# Reshaping a nanobody against a gene transfer agent family protein

The starting design is a 120-residue nanobody that lays all three of its CDR loops across a largely helical face of its target, a gene transfer agent family protein.

Target sequence: MDFDDQLRRYFATDDLMSVTPDVLASGIEHMRVDFGLAQDGERRFALWAMLHMFGAAPDLDVAFDNEEDRNSARNLMELLERAAPE

Starting nanobody: QVQLVESGGGLVQAGGSLRLSCAASGSTFSFFLMGWYRQAPGKQREVVATSNFIGETEYADSVKGRFTISRDNDKNTVDLQMNNLKPEDTADYYCRAIVIGGGNKVGEYWGQGTQVTVSS

Predicted starting complex, target first:
């Protein structure tokens, strides 16, 4: 998955620090819609991971039907906690 | 499998500058987050700066205003520009990457480190 391509799809740029709040909110809503419609497991996980960074991801039990994807999501969240500066 | 290789470390006088670079290699991976960490002798490894896939950056309080992280997704590199260096910045500096691979497998990768020594 190329995250720069995904950012350009939803926000028309790969530099989100330069977008207006309206563009940001619209892109996040578009991601939420696409997440709800996603049938491909890798795309669904990528959309969830991107939504998580915006604080807009659903809970894991709602997001994923299988335990492997929920475990991968938990692992991602744990690793991100360790990466954040204090 | 991802490999991270750091470069740019060395000896510098206080007040000086260094630019660290981390090159990532491997296929079929998406780099979700890359960052720099450091470990001084006798201390625990600590976060210095991170850059995630949306371009958000975060810095340890001790380096804010002096260090700048930058990421080049085309080259799969992350650099750390270190300005106004202090003896307290002396440490081994490590690159870290969080990767989402095929089958939704999440991976954590570390480089072998590059030494930075700041003399007064």
């Amino acid at each position: 998955m190329d995250f720069d391509d995904q950012l350009r799809r939803y926000f028309a740029t790969d530099d989100l620090m330069s977008v207006t709040p309206d563009v940001l909110a619209s892109g996040i809503e578009h991601m939420r819609v696409d997440f709800g419609l996603a049938q491909d497991g890798e795309r669904r996980f990528a959309l969830w991971a991107m939504l998580h960074m915006f604080g807009a991801a659903p809970d894991l039990d709602v997001a994923f039907d299988n335990e492997e994807d929920r475990n991968s999501a938990r692992n991602l969240m744990e690793l991100l906690e360790r990466a954040a500066p204090e | 499998q991802v490999q991270l290789v750091e470069s740019g470390g060395g000896l510098v006088q206080a007040g000086g500058s260094l630019r660290l670079s981390c090159a990532a290699s491997g296929s079929t991976f998406s780099f979700f987050l890359m960052g720099w960490y450091r470990q001084a002798p006798g201390k625990q490894r600590e976060v210095v700066a991170t850059s995630n896939f949306i371009g958000e950056t975060e810095y340890a309080d001790s380096v804010k205003g002096r260090f700048t992280i930058s990421r080049d997704n085309d080259k799969n590199t992350v650099d750390l520009q270190m300005n106004n260096l202090k003896p307290e910045d002396t440490a081994d500096y490590y690159c870290r990457a969080i990767v989402i691979g095929g089958g939704n497998k999440v991976g954590e990768y570390w480089g072998q480190g590059t030494q930075v020594t700041v003399s007064s």

Residues are numbered sequentially along each chain, not by an antibody scheme. Every interface here is model-generated, and every effect on binding is predicted from those models rather than measured.

In CDR1, Phe32 sits among the target's Phe3, Ala49, Met53, Leu76 and Leu80. Phe53 and Ile54 of CDR2 cover an adjoining hydrophobic patch. CDR3 runs over the target's Leu79 and Phe45, with its Asn104 hydrogen bonding to target Gly41, Asp69 and Ser72. Each round modifies the template, the best design so far, which is replaced only when a variant comes out ahead.

## Round 1

Glutamate in place of Phe32, phenylalanine in place of Leu33 and serine in place of Asn104 together come out far behind in the prediction. Glu32 keeps only target Phe3 from the old ring's partners, Phe33 meets the same residues as the leucine, and Ser104 has no stable contact. Putting a carboxylate in a hydrophobic pocket is a likely cost, though the changes are not separated here.

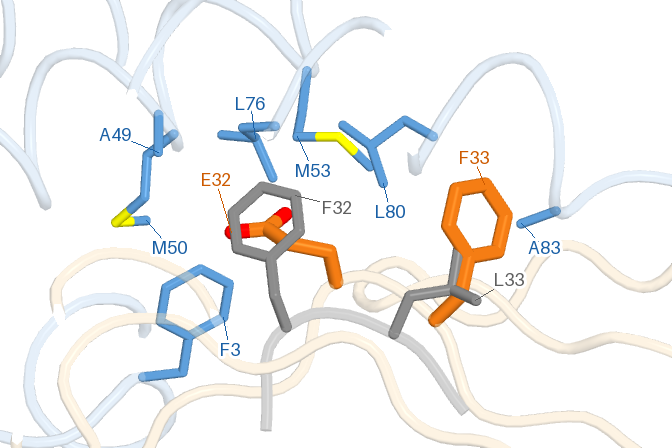
Glutamate in place of Phe32 and phenylalanine in place of Leu33 near target Phe3, Met53 and Leu80, with old side chains gray, new ones orange and target residues blue. These views use one predicted model apiece and draw its polar contacts as dashes; the text goes by what most predictions agree on, which may be fewer bonds.

## Round 2

Asparagine in place of Ser30 leaves predicted binding about the same. Both side chains hydrogen bond to the backbone of target Met1 and touch Phe3. Asparagine also reaches target Asp2, to no evident benefit.

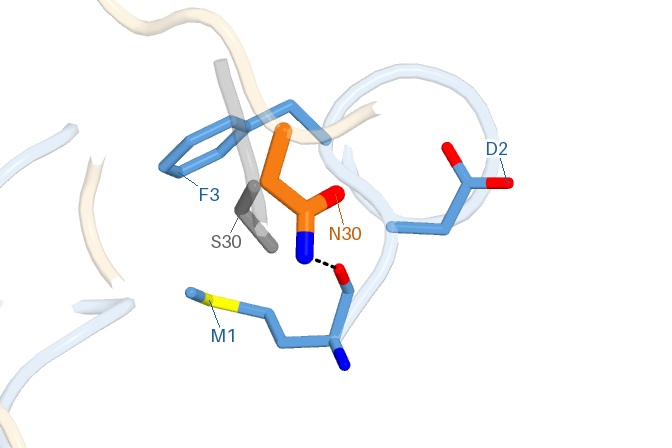
Asparagine in place of Ser30, beside target Met1, Asp2 and Phe3.

## Round 3

With arginine in place of Ser30, leucine in place of Phe53 and glycine in place of Lys105, the nanobody is predicted to bind far worse. Arg30 trades the serine's contacts for salt bridges to target Asp4 and Asp14, while Leu53 gives up target Leu7 and Met50. Position 105 has no lasting contact either way. The pose shifts, and the new charge pairs apparently cannot make up for what is lost.

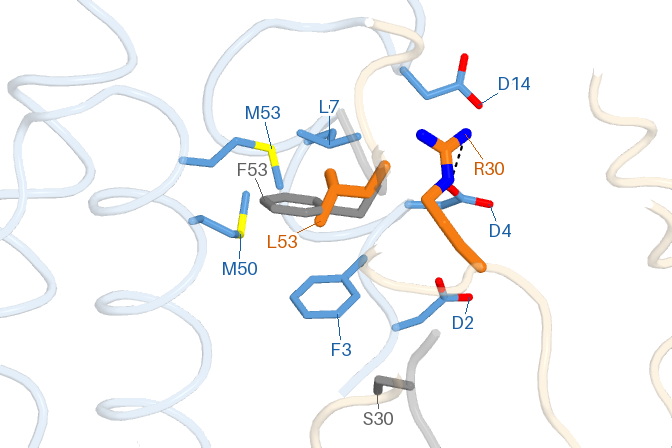
Leucine in place of Phe53 and arginine in place of Ser30, with target Phe3, Asp4, Leu7, Asp14 and Met50.

## Round 4

Aspartate in place of Ile100 is predicted to impair binding. The isoleucine rests against target Phe45, whereas the aspartate only grazes Met1. The binder's Phe32 and Phe53 also lose some packing, suggesting that a charge on this nonpolar surface unsettles the other loops too.

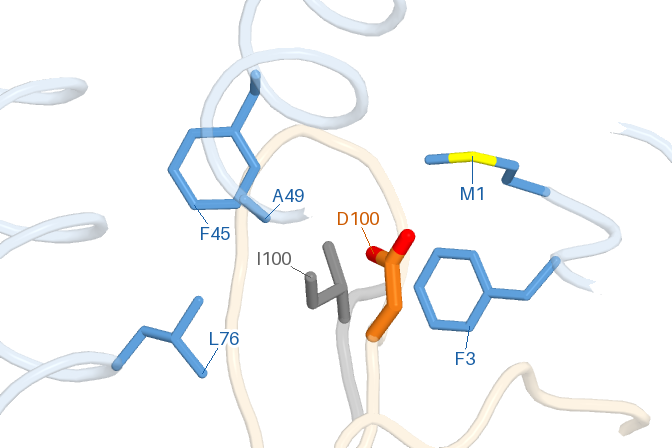
Aspartate in place of Ile100, with target Met1, Phe3 and Phe45.

## Round 5

Arginine in place of Ser30, proline in place of Ile98 and valine in place of Gly107 put the variant far behind in the prediction. It cannot be placed reliably on the target, so there are no new contacts to read. Ile98 lies against target Leu79 and Leu80 in the template, and proline could disturb both that packing and the base of CDR3, but any of the changes may contribute.

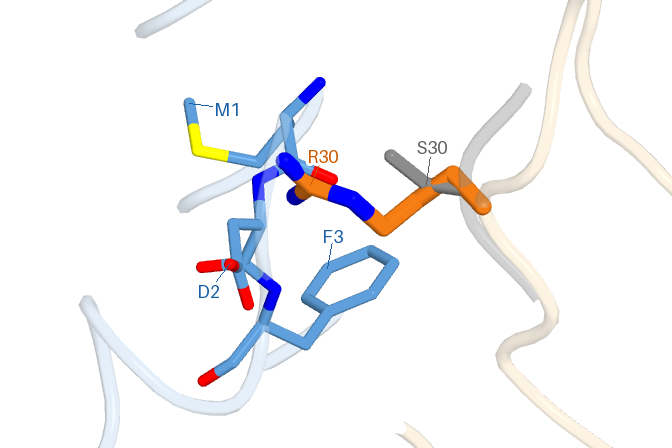
Arginine in place of Ser30 near target Met1, Asp2 and Phe3, with the variant laid onto the template's pose.

## Round 6

Tyrosine in place of Phe31 makes no appreciable difference to the prediction. Either ring merely brushes target Phe3, so the added hydroxyl probably has little to act on.

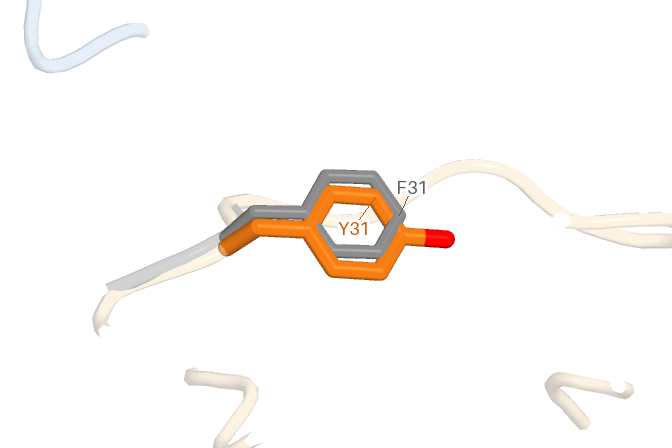
Tyrosine in place of Phe31, with no target residue close enough to be drawn.

## Round 7

Asparagine in place of Ser30, tyrosine in place of Phe32 and proline in place of Gly102 are together predicted to improve binding, and all three enter the template. Tyr32 keeps the phenylalanine's hydrophobic partners and adds hydrogen bonds to the backbone of target Ala49 and Met53. Asn30 now bonds to the backbone of target Phe3, while Pro102, like the glycine, hardly reaches target Glu42.

The tyrosine is an attractive explanation, since it fills the pocket while satisfying its hydroxyl, and Asn30 alone is neutral in round 2. Still, proline might stiffen CDR3, and the gain belongs to the set.

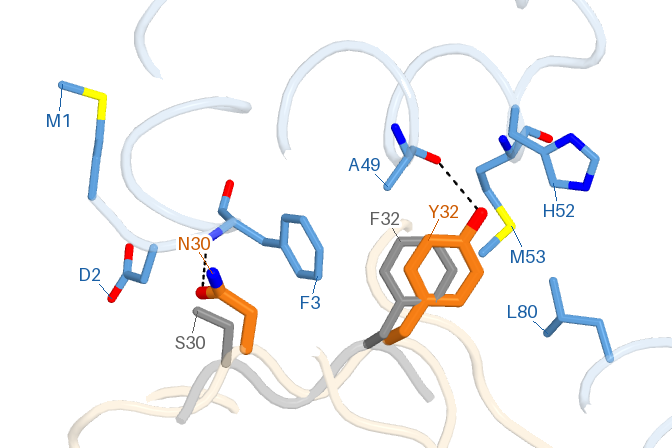
Tyrosine in place of Phe32 and asparagine in place of Ser30, with target Asp2, Phe3, Ala49, Met53 and Leu80.

## Round 8

Isoleucine in place of Glu108 is predicted to impair binding severely. The glutamate lies against target Leu79, which might seem to invite a hydrophobic residue. Instead the nanobody adopts a different pose, with Ile108 on target Leu80. The acidic side chain may help hold CDR3 in its original arrangement.

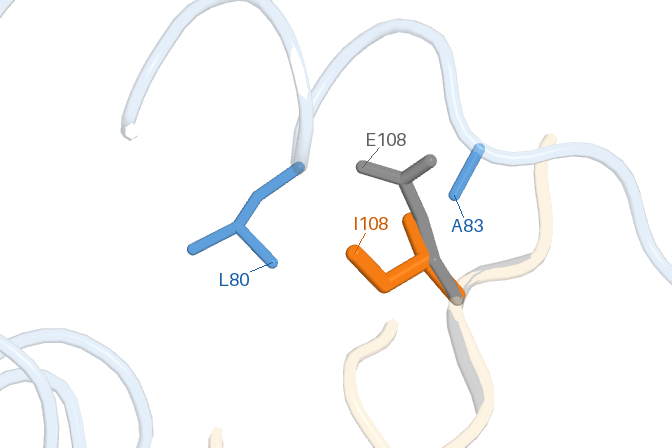
Isoleucine in place of Glu108 near target Leu80 and Ala83, with the old binder laid onto the new pose.

## Round 9

Phenylalanine in place of Ile100 comes out behind in the prediction. The ring keeps target Phe45 and extends to Phe3, Ala49 and Leu76, which already surround the binder's Tyr32. Meanwhile Tyr32 loses its hydrogen bond to target Met53, and the binder's Leu33 comes off target Leu80. The larger side chain plausibly crowds an occupied pocket.

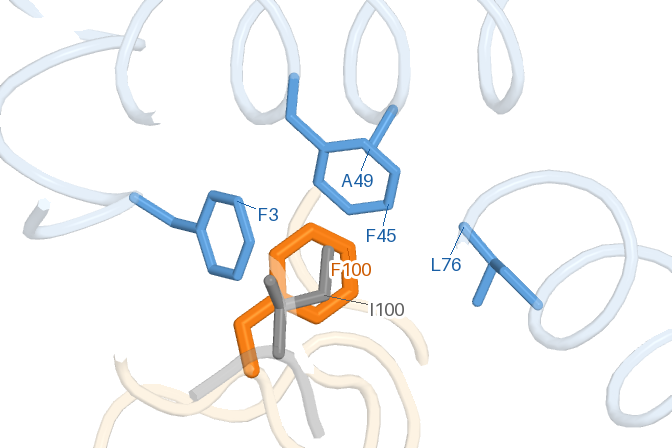
Phenylalanine in place of Ile100, among target Phe3, Phe45, Ala49 and Leu76.

## Round 10

A variant with tryptophan in place of Tyr32, phenylalanine in place of Leu33 and glutamine in place of Phe53 is predicted to bind much worse. Trp32 lies against target Ala46, Ala49 and Met50, without the tyrosine's hydrogen bonds or most of its packing. Gln53 loses target Leu7 and Met50, although Phe33 adds target Ala83. An oversized ring in the pocket and a polar group on the neighbouring patch could both be costly.

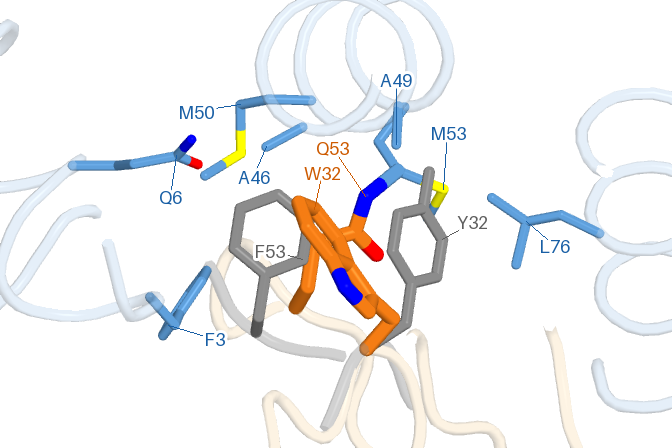
Tryptophan in place of Tyr32 and glutamine in place of Phe53, with target Phe3, Ala46, Ala49, Met50 and Met53.

## Round 11

Aspartate in place of Glu108 comes out ahead in the prediction and joins the template. The shorter side chain keeps both the charge and the contact with target Leu79. The binder's Asn30 gains a hydrogen bond to the backbone of target Met1, but its Arg96, Ile98 and Val106 each give up an interaction. These contacts do not readily explain the gain.

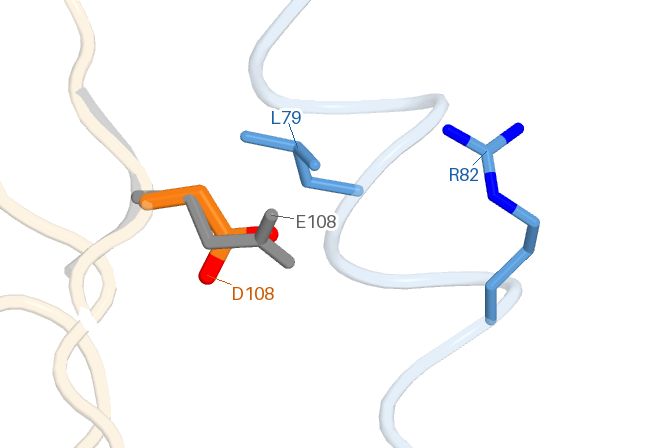
Aspartate in place of Glu108, beside target Leu79 and Arg82.

## Round 12

With leucine in place of Asn52, the design is predicted to bind better and becomes the template. Both residues touch target Met53, but leucine offers the methionine a wholly nonpolar surface, which probably suits it better than an amide does. The gain comes even though the binder's Asn30 and Tyr32 lose hydrogen bonds to target Met1 and Ala49, respectively, and its Asp74 approaches the like charge of target Asp14.

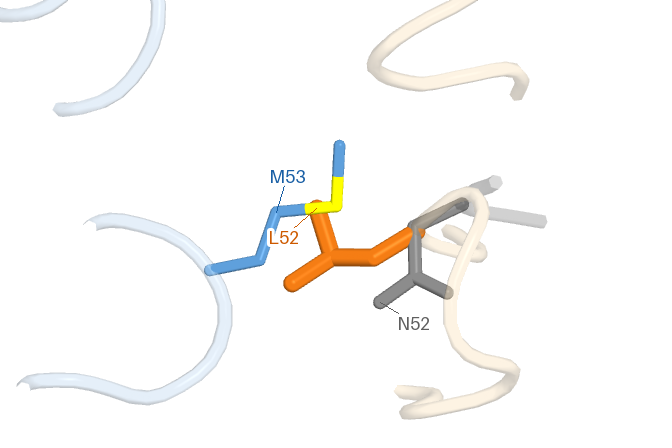
Leucine in place of Asn52, next to target Met53.

## Round 13

Serine in place of Asn104 comes out level with the template in the prediction. The hydrogen bonds to target Gly41 and Asp69 disappear, as does the packing against Glu42, but serine still touches target Phe45 and bonds through its own backbone to Ser72. The binder's Tyr32 also regains its bond to target Ala49. The asparagine's side-chain bonds seem to be worth little overall, perhaps because water can replace them.

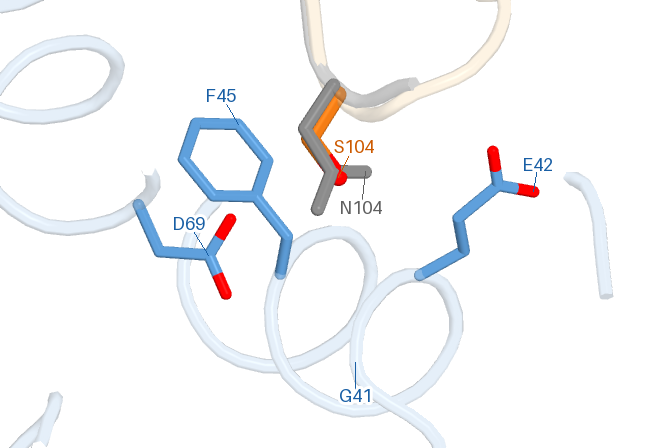
Serine in place of Asn104, with target Gly41, Glu42, Phe45 and Asp69.

## Round 14

Glycine in place of Asn104 is predicted to impair binding. It only skims target Glu42, Phe45 and Ser72, and the binder's Val106 loses touch with that serine as well. Set beside round 13, this suggests that the loop needs at least a small side chain here, to rest on target Phe45 and steady the backbone against Ser72.

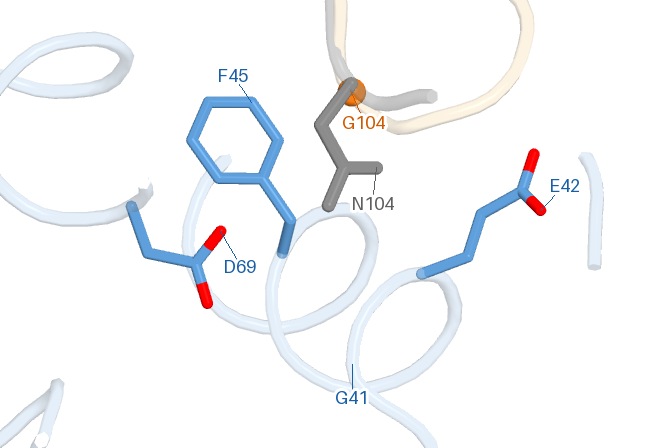
Glycine in place of Asn104, with target Gly41, Glu42, Phe45 and Asp69.

## Round 15

Isoleucine in place of Leu52 leaves the prediction essentially unchanged, so leucine stays. Either isomer covers target Met53, consistent with hydrophobic character mattering more than branching. A new salt bridge between the binder's Lys105 and target Glu68 brings no clear advantage.

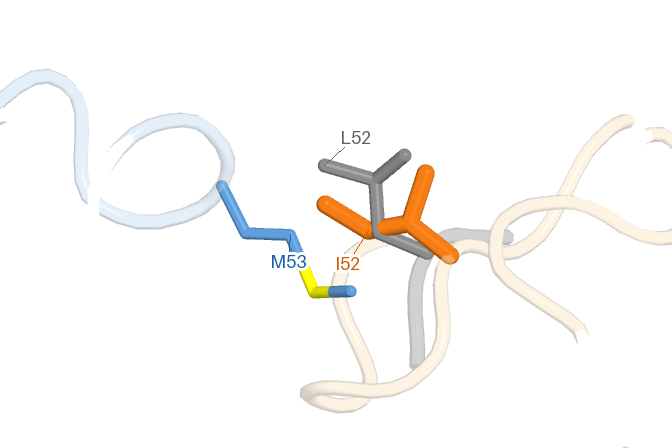
Isoleucine in place of Leu52, next to target Met53.

## Round 16

Threonine in place of Leu33, glutamine in place of Thr50 and leucine in place of Glu56 fall far behind in the prediction. No dependable binding orientation emerges. In the template, Leu33 meets target Leu80, Thr50 lies just off target residues 83 to 85, and Glu56 is at the fringe of target Met53. Lost packing at 33 or added bulk at 50 might be responsible, but that is conjecture.

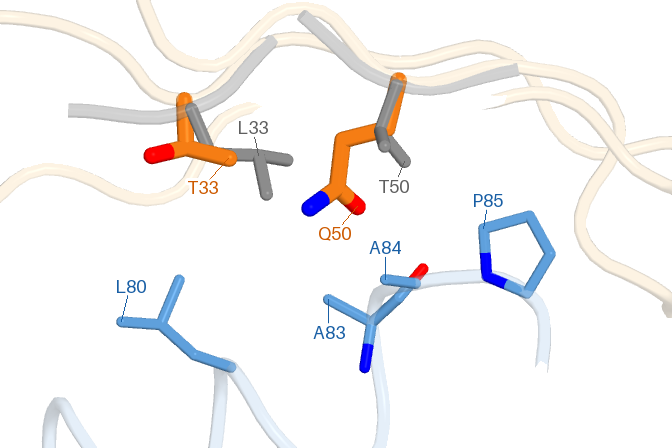
Glutamine in place of Thr50 and threonine in place of Leu33 near target Leu80, Ala83, Ala84 and Pro85, with the variant laid onto the template's pose.

## Round 17

With leucine in place of Asp108, the nanobody is predicted to bind far worse. The aspartate sits against target Leu79, whereas the leucine variant has no trustworthy placement at all. This echoes round 8 and points to a structural role for the acid, though it has no salt bridge to the target that would explain one.

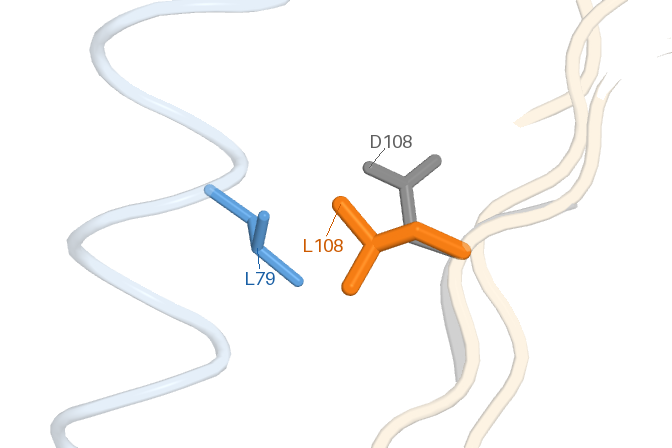
Leucine in place of Asp108 near target Leu79, with the variant laid onto the template's pose.

## Round 18

Aspartate in place of Gly103 has no clear effect on predicted binding and is not kept. The hydrogen bond to target Glu42 comes from the binder's backbone and survives. The two carboxylates are now close, but solvent may soften their repulsion.

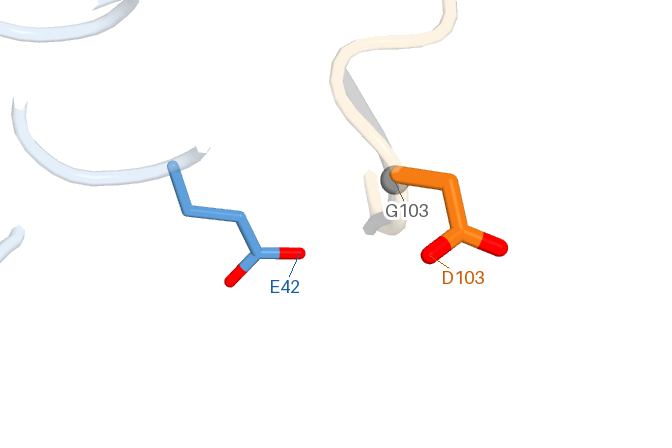
Aspartate in place of Gly103, beside target Glu42.

## The final design and what the target wants

The best design is the template from round 12, which is predicted to bind far better than the start and has a confidently modelled interface. It carries Asn30, Tyr32, Leu52, Pro102 and Asp108.

Final nanobody: QVQLVESGGGLVQAGGSLRLSCAASGSTFNFYLMGWYRQAPGKQREVVATSLFIGETEYADSVKGRFTISRDNDKNTVDLQMNNLKPEDTADYYCRAIVIGPGNKVGDYWGQGTQVTVSS

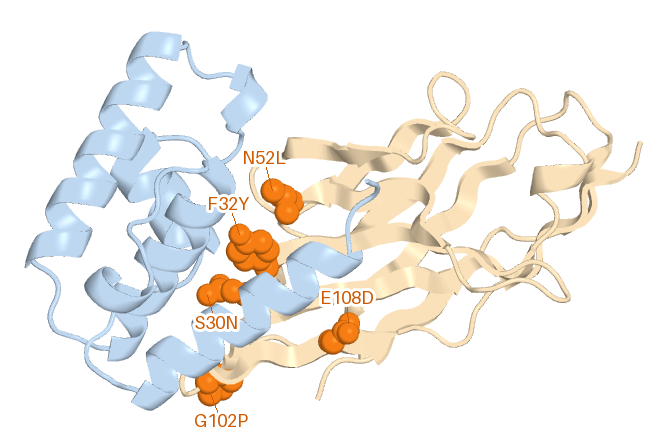
The whole final complex, with the target pale blue, the binder pale orange and the side chains that differ from the start as orange spheres.

The predictions favor a binder that covers the target's hydrophobic face with closely fitting side chains. At the centre is an aromatic ring at binder position 32, among target Phe3, Ala49, Met53, Leu76 and Leu80. Tyrosine adds a hydrogen bond to the target's backbone there, though its benefit is seen only together with Asn30 and Pro102. Next to it, the binder's Phe53 and Ile54 cover the adjoining patch, and leucine or isoleucine at 52 suits target Met53.

In CDR3, the predictions favor isoleucine at 100 against target Phe45, asparagine or serine at 104, and an acid at 108, preferably aspartate. Binder positions 31 and 103 tolerate the changes tried without gaining from them.

The changes to avoid, on these predictions, are aspartate or phenylalanine at 100, glycine at 104, and leucine or isoleucine at 108. Arginine at 30, glutamate or tryptophan at 32, and replacements for Leu33 or Phe53 are also suspect, although they are tested only in combinations. Extra contacts are not favored when they come at the expense of the central hydrophobic fit.